# Reading a minibinder interface against a Clostridium DUF1659 protein

The target is a DUF1659 domain-containing protein from Clostridium, or possibly one domain of it. Its site consists of a largely nonpolar helical surface with neighboring strand and loop residues.

Target sequence: MAVTADMVKKSLILEYVVGTDDEGKDVLGSQRFSKIKTAATDDALNAVAQAMAPVLKNGLLYVKKEEDSVLG

The 93-residue starting binder: DQLLIIILPPAKGEPPDKKPVRLEILLSKDAQVIAILRFRDHIFVFYMASENRVGVVVFDKNGNQIFRKEVNFIGGAKKFTKAVLDLLKKIKQ

In silico complex, binder last:
Amino acid sequence: MAVTADMVKKSLILEYVVGTDDEGKDVLGSQRFSKIKTAATDDALNAVAQAMAPVLKNGLLYVKKEEDSVLG
Amino acid sequence: DQLLIIILPPAKGEPPDKKPVRLEILLSKDAQVIAILRFRDHIFVFYMASENRVGVVVFDKNGNQIFRKEVNFIGGAKKFTKAVLDLLKKIKQ
Repeated sequence: MAVTADMVKKSLILEYVVGTDDEGKDVLGSQRFSKIKTAATDDALNAVAQAMAPVLKNGLLYVKKEEDSVLG
Repeated sequence: DQLLIIILPPAKGEPPDKKPVRLEILLSKDAQVIAILRFRDHIFVFYMASENRVGVVVFDKNGNQIFRKEVNFIGGAKKFTKAVLDLLKKIKQ
């Protein structure tokens, strides 16, 4: 029997620069859209990210997804 | 539903004794605010209304709601993005 993965959790994470510290390093902020239905496609996640991007002072640095699966 | 009240201090560069801006948002009880972002003279409040719904409410500088859009992630994400981008074209500097 083949092992299958059942995705049970999906989140979209947006990371962006909010400023710099005293050493000149970028300070990152993030926002998490939790409990997204697992059927949501990468295109849908990215589309939501692009709605926020122009409202952010420094734009988006990363558009990430986080997925948890149960093996069985 | 619930009425969420958000009190924003004066923006950077405004007199610090200026009255805070009061925002009122009617949300479902399971809703969560994701981000509150200032853009020019407007305030964008992005939220999740359910596990698969995402929304935005936009206010002018005085706290008056001028726009609201909420969609289901599964079928509405591109419409959501288009609506926000179209709004950004209309917002004056």

All structures and binding outcomes here come from computation, with nothing measured. Each mutant is built on and compared with the baseline, meaning the best design so far. Mutations are always in the binder.

## 1. L37G

Binder L37, on strand 3, rests against target V55 and L56. In terms of predicted binding, L37G makes the binder far inferior to the baseline. No reliable complex emerges, probably because glycine removes hydrophobic packing and also suits strands poorly.

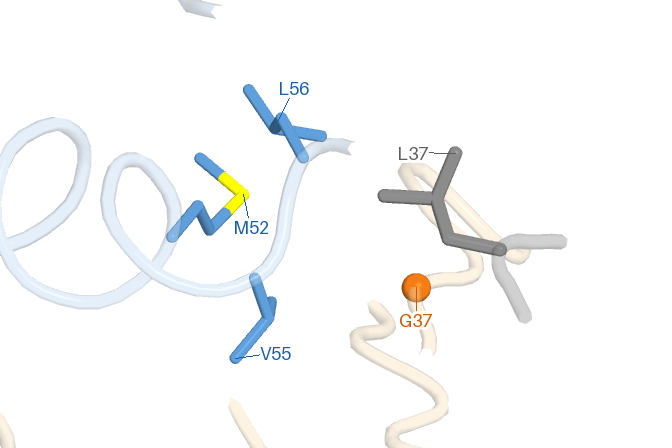
L37G beside target M52, V55 and L56, with the old side chain gray, the new residue orange and target residues blue. Each close-up shows one of several predicted models, with close polar atoms joined by dashes; the text goes by what most predictions agree on, which may be fewer bonds.

## 2. I34F

Binder I34, also on strand 3, touches target F33. With I34F, predicted affinity falls sharply. The binding mode becomes uncertain, suggesting that the ring does not fit where the smaller, branched side chain does.

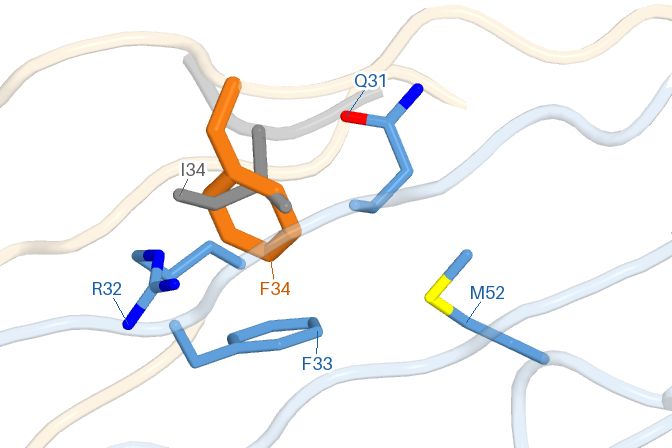
I34F overlaid on the baseline pose, near target Q31, R32, F33 and M52.

## 3. T81V

Binder T81, on helix 1, hydrogen-bonds to the target's A47 backbone and touches its Q50 and A51. T81V leaves the modelled grip about as it was, and the baseline stays.

Valine keeps the packing but cannot form that hydrogen bond. The pose shifts: binder D30 and Q32 gain hydrogen bonds to the target's K35–K37 loop, while binder A35, M48 and N52 lose contacts. These changes may cancel out.

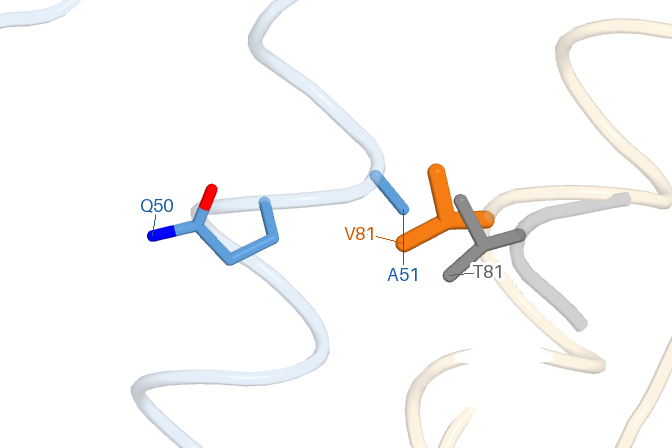
T81V near target Q50 and A51, with the old binder overlaid on the new pose.

## 4. L88V

Binder L88, farther along helix 1, lies against target P54 and V55. The predicted effect of L88V on binding is favorable, and this becomes the baseline.

Valine keeps both partners as the pose shifts. The binder's D30 backbone now hydrogen-bonds to target K37, and binder Q32 to the target backbone at K35 and K37. Binder I34, A35 and L37 lose target F33, Q31 and L56, respectively. The shorter side chain may let the helix seat better; the new hydrogen bonds alone are an incomplete explanation, since mutant 3 also has them.

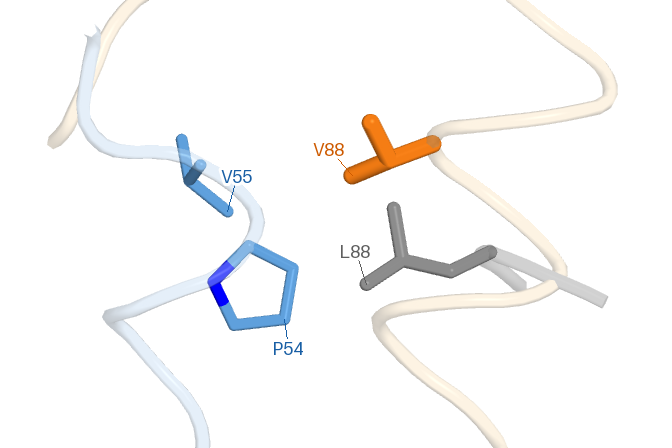
L88V beside target P54 and V55.

## 5. Q32V/I34W/T81M

Binder Q32 holds the target's loop backbone, binder I34 now meets target I36 and V48, and binder T81 touches target Q50 and A51. Computed binding for Q32V/I34W/T81M is far weaker, with no dependable pose. Lost glutamine hydrogen bonds and crowding by tryptophan are both plausible, but the three mutations cannot be separated.

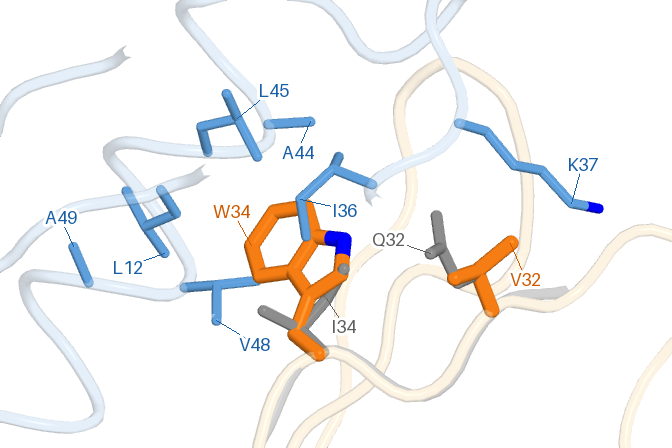
I34W and Q32V overlaid on the baseline pose, near target residues including I36, K37 and V48.

## 6. Q32R/F46I/F73N

Besides Q32, this mutant changes binder F46, which covers target A51, M52 and V55 from strand 4, and binder F73, a loop residue against target D43, A44 and A47. Q32R/F46I/F73N is expected to make a far poorer binder than the baseline. It cannot be placed reliably, perhaps because two aromatic surfaces disappear while a hydrogen-bonding side chain changes length and charge.

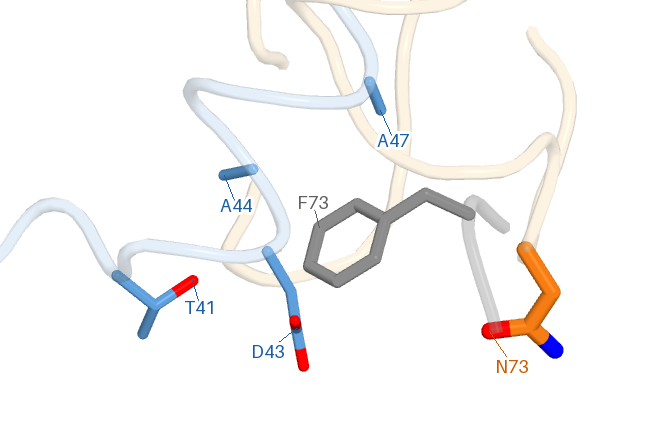
F73N overlaid on the baseline pose, near target T41, D43, A44 and A47.

## 7. V54R

Binder V54, on strand 5, contacts target A44 and V48. With V54R, modelled affinity drops steeply. No clear pose remains, likely because a long, charged side chain is being forced into a tight, nonpolar spot.

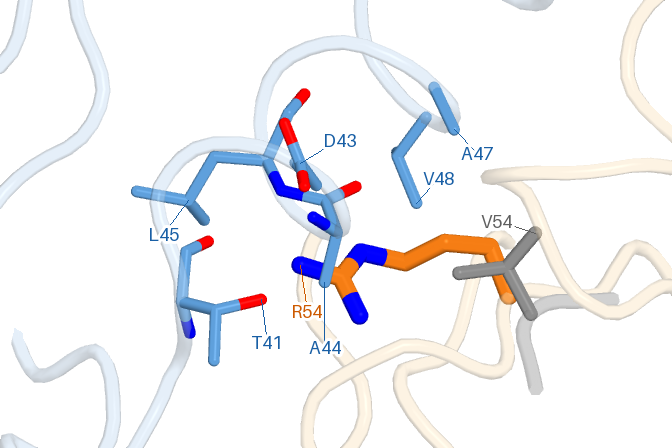
V54R overlaid on the baseline pose, near target residues including D43, A44 and V48.

## 8. V54W

V54W replaces the same valine, facing target A44 and V48, with a large aromatic. The predicted grip loosens greatly, and the docking is again uncertain. Since tryptophan is uncharged, size looks like the problem it shares with arginine.

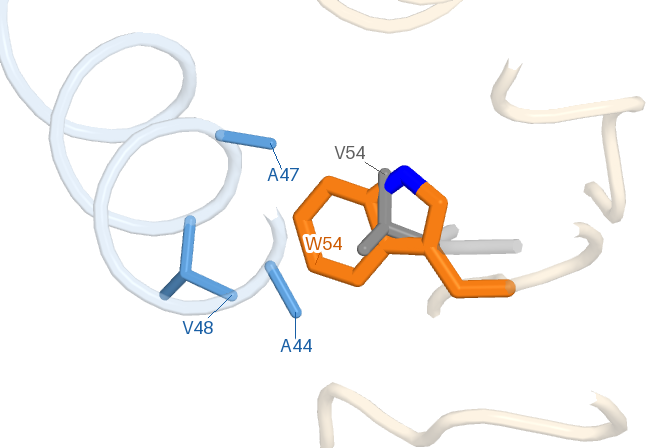
V54W beside target A44, A47 and V48.

## 9. V84L

Binder V84, on helix 1, touches target A51 and P54. V84L has roughly no effect on predicted binding and is not carried forward. Leucine keeps only target P54, while binder V54 loses target A44 and binder T81 loses target Q50 and A51. The contacts do not explain why this costs so little.

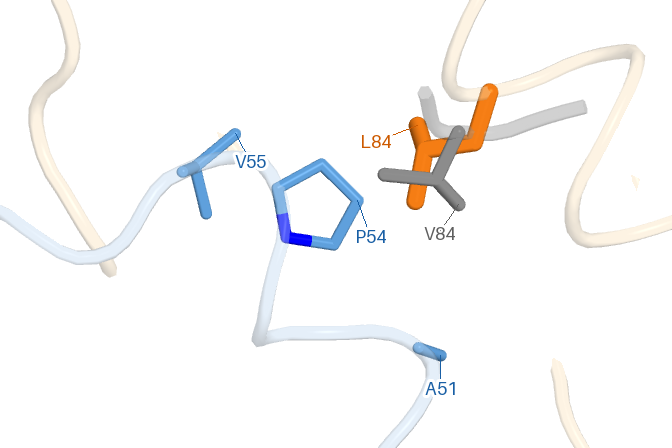
V84L beside target A51, P54 and V55.

## 10. A35V/L37M/F73Y

Binder A35 and L37 both sit against target F33 and M52, with L37 also reaching target V55. Binder F73 covers target D43, A44 and A47. For A35V/L37M/F73Y, the computation gives much weaker binding and no trustworthy complex. Crowding along strand 3 is possible, though no mutation is tested alone.

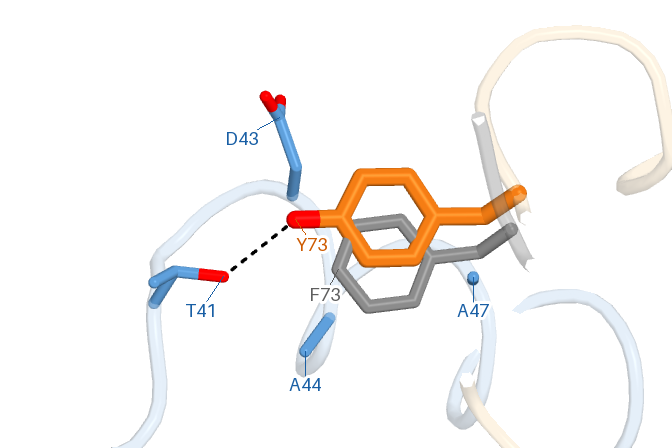
F73Y beside target T41, D43, A44 and A47.

## 11. V88M

Binder V88 contacts target P54 and V55. V88M is predicted to leave the binder far inferior to the baseline, without a well-defined pose. Valine outranks both leucine and methionine here, which suggests a preference for a short side chain.

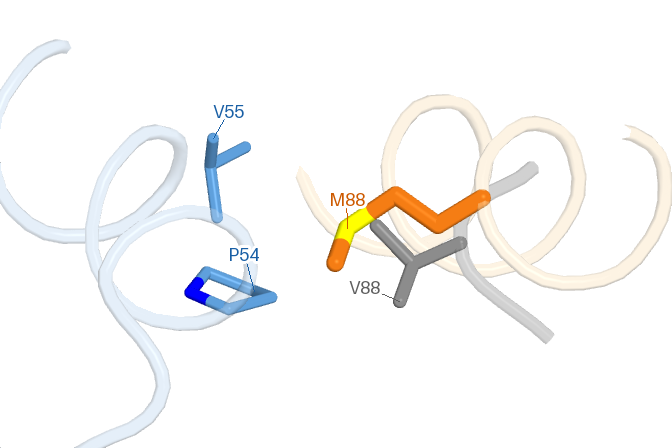
V88M beside target P54 and V55.

## 12. T81V

T81V returns, now alongside V88, where the binder's threonine touches target Q50 and A51. Predicted affinity falls. Valine retains only target A51, and binder F73 loses target A47. The loop hydrogen bonds that may have compensated in mutant 3 are already present, so perhaps only the cost remains.

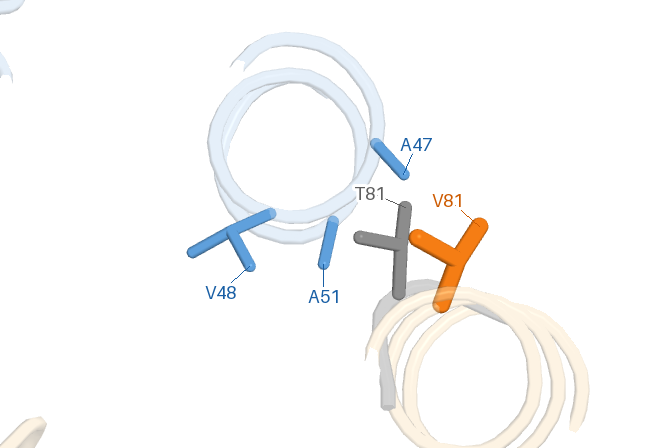
T81V near target A47, V48 and A51, with the old binder overlaid on the new pose.

## 13. F46M/V54M/L85I

Binder F46 and V54 line the target's helical surface from A44 to V55, while binder L85 touches target P54. F46M/V54M/L85I greatly loosens the modelled grip, leaving no credible pose. Losing the ring, lengthening residue 54 or adding a beta-branched residue to the helix could each contribute.

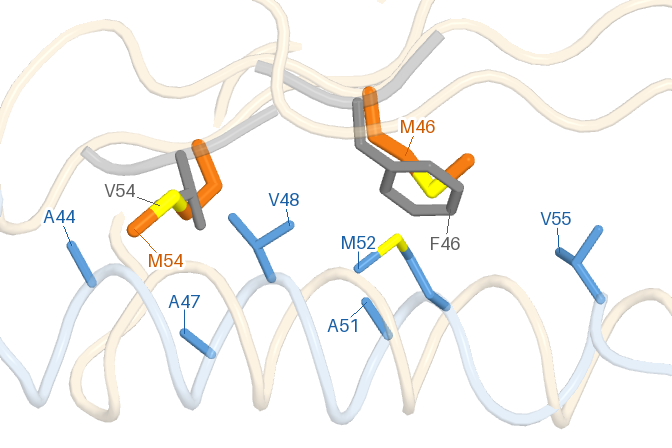
F46M and V54M overlaid on the baseline pose, near target A44, A47, V48, A51, M52 and V55.

## 14. L85K

Binder L85 meets target P54 from helix 1. The computed effect of L85K is favorable, so it joins L88V in the baseline. Lysine touches the same proline, so the contacts do not explain the gain. Its hydrocarbon stem may preserve packing while its charge faces water.

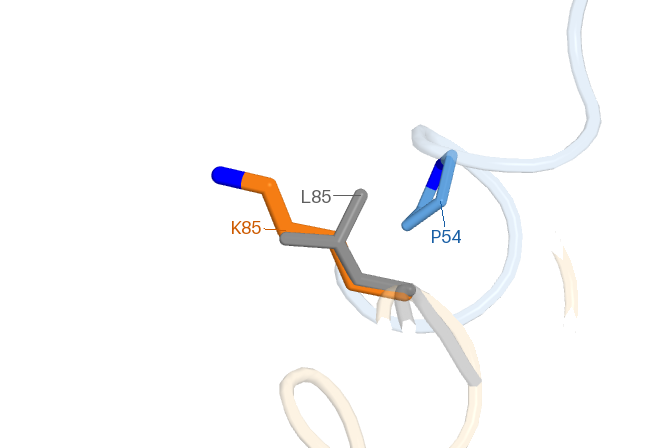
L85K beside target P54.

## 15. F46L

Binder F46 now spans target V48, A51, M52 and V55. Computed binding for F46L is far weaker, and no convincing complex forms. Leucine is hydrophobic too, so the ring's breadth and shape probably matter.

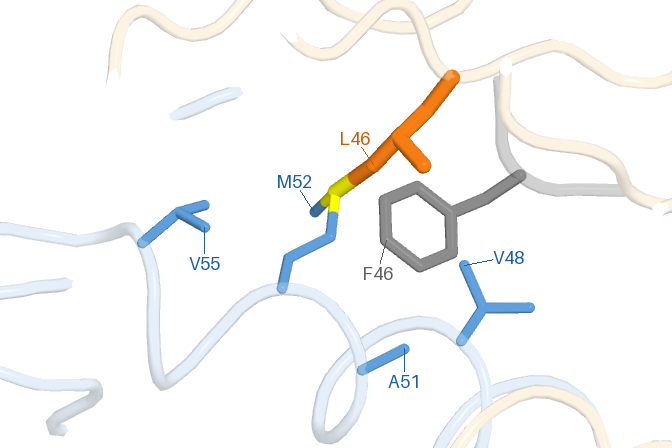
F46L beside target V48, A51, M52 and V55.

## 16. Y47V/M48L/F73Y

On strand 4, binder Y47 only grazes target V48, and binder M48 contacts target A40 and A44. Binder F73 lies on target D43, A44 and A47. In predicted binding, Y47V/M48L/F73Y is superior to the baseline, and all three mutations are kept.

Binder Y73 hydrogen-bonds to target T41 and still covers target D43 and A44, while binder V47 and L48 make only glancing contact. The new bond is an appealing explanation, but F73Y is never tested alone and also appears in the much weaker-scoring mutant 10.

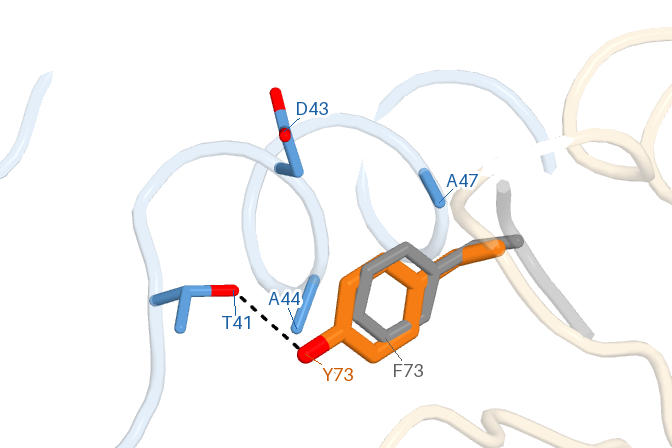
F73Y beside target T41, D43, A44 and A47.

## What this target wants

The best design carries Y47V/M48L/F73Y/L85K/L88V. It has a confidently modelled interface and is predicted to bind far better than the start.

Final sequence: DQLLIIILPPAKGEPPDKKPVRLEILLSKDAQVIAILRFRDHIFVFVLASENRVGVVVFDKNGNQIFRKEVNYIGGAKKFTKAVKDLVKKIKQ

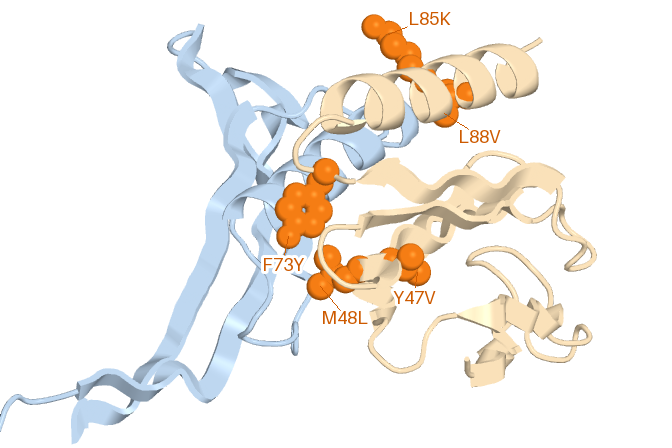
The final complex, with the target pale blue, the binder pale orange and side chains that differ from the start as orange spheres.

The predictions favor a closely fitted hydrophobic sheet against target F33, V48, M52 and V55. On the binder, that means an aromatic F46, aliphatic I34 and L37, and a compact V54, supported by A35, F39 and F44. Along the binder helix, facing target Q50 to V55, they favor threonine at 81, lysine at 85 and a short valine at 88, while 84 accepts valine or leucine.

Polar contacts border this core: binder D30 and Q32 hydrogen-bond to the target's K35–K37 loop, and binder Y73 to target T41. In the binder, the predictions argue against extra bulk at 34, 54 or 88, stripping the side chain from 37, and giving up the ring at 46.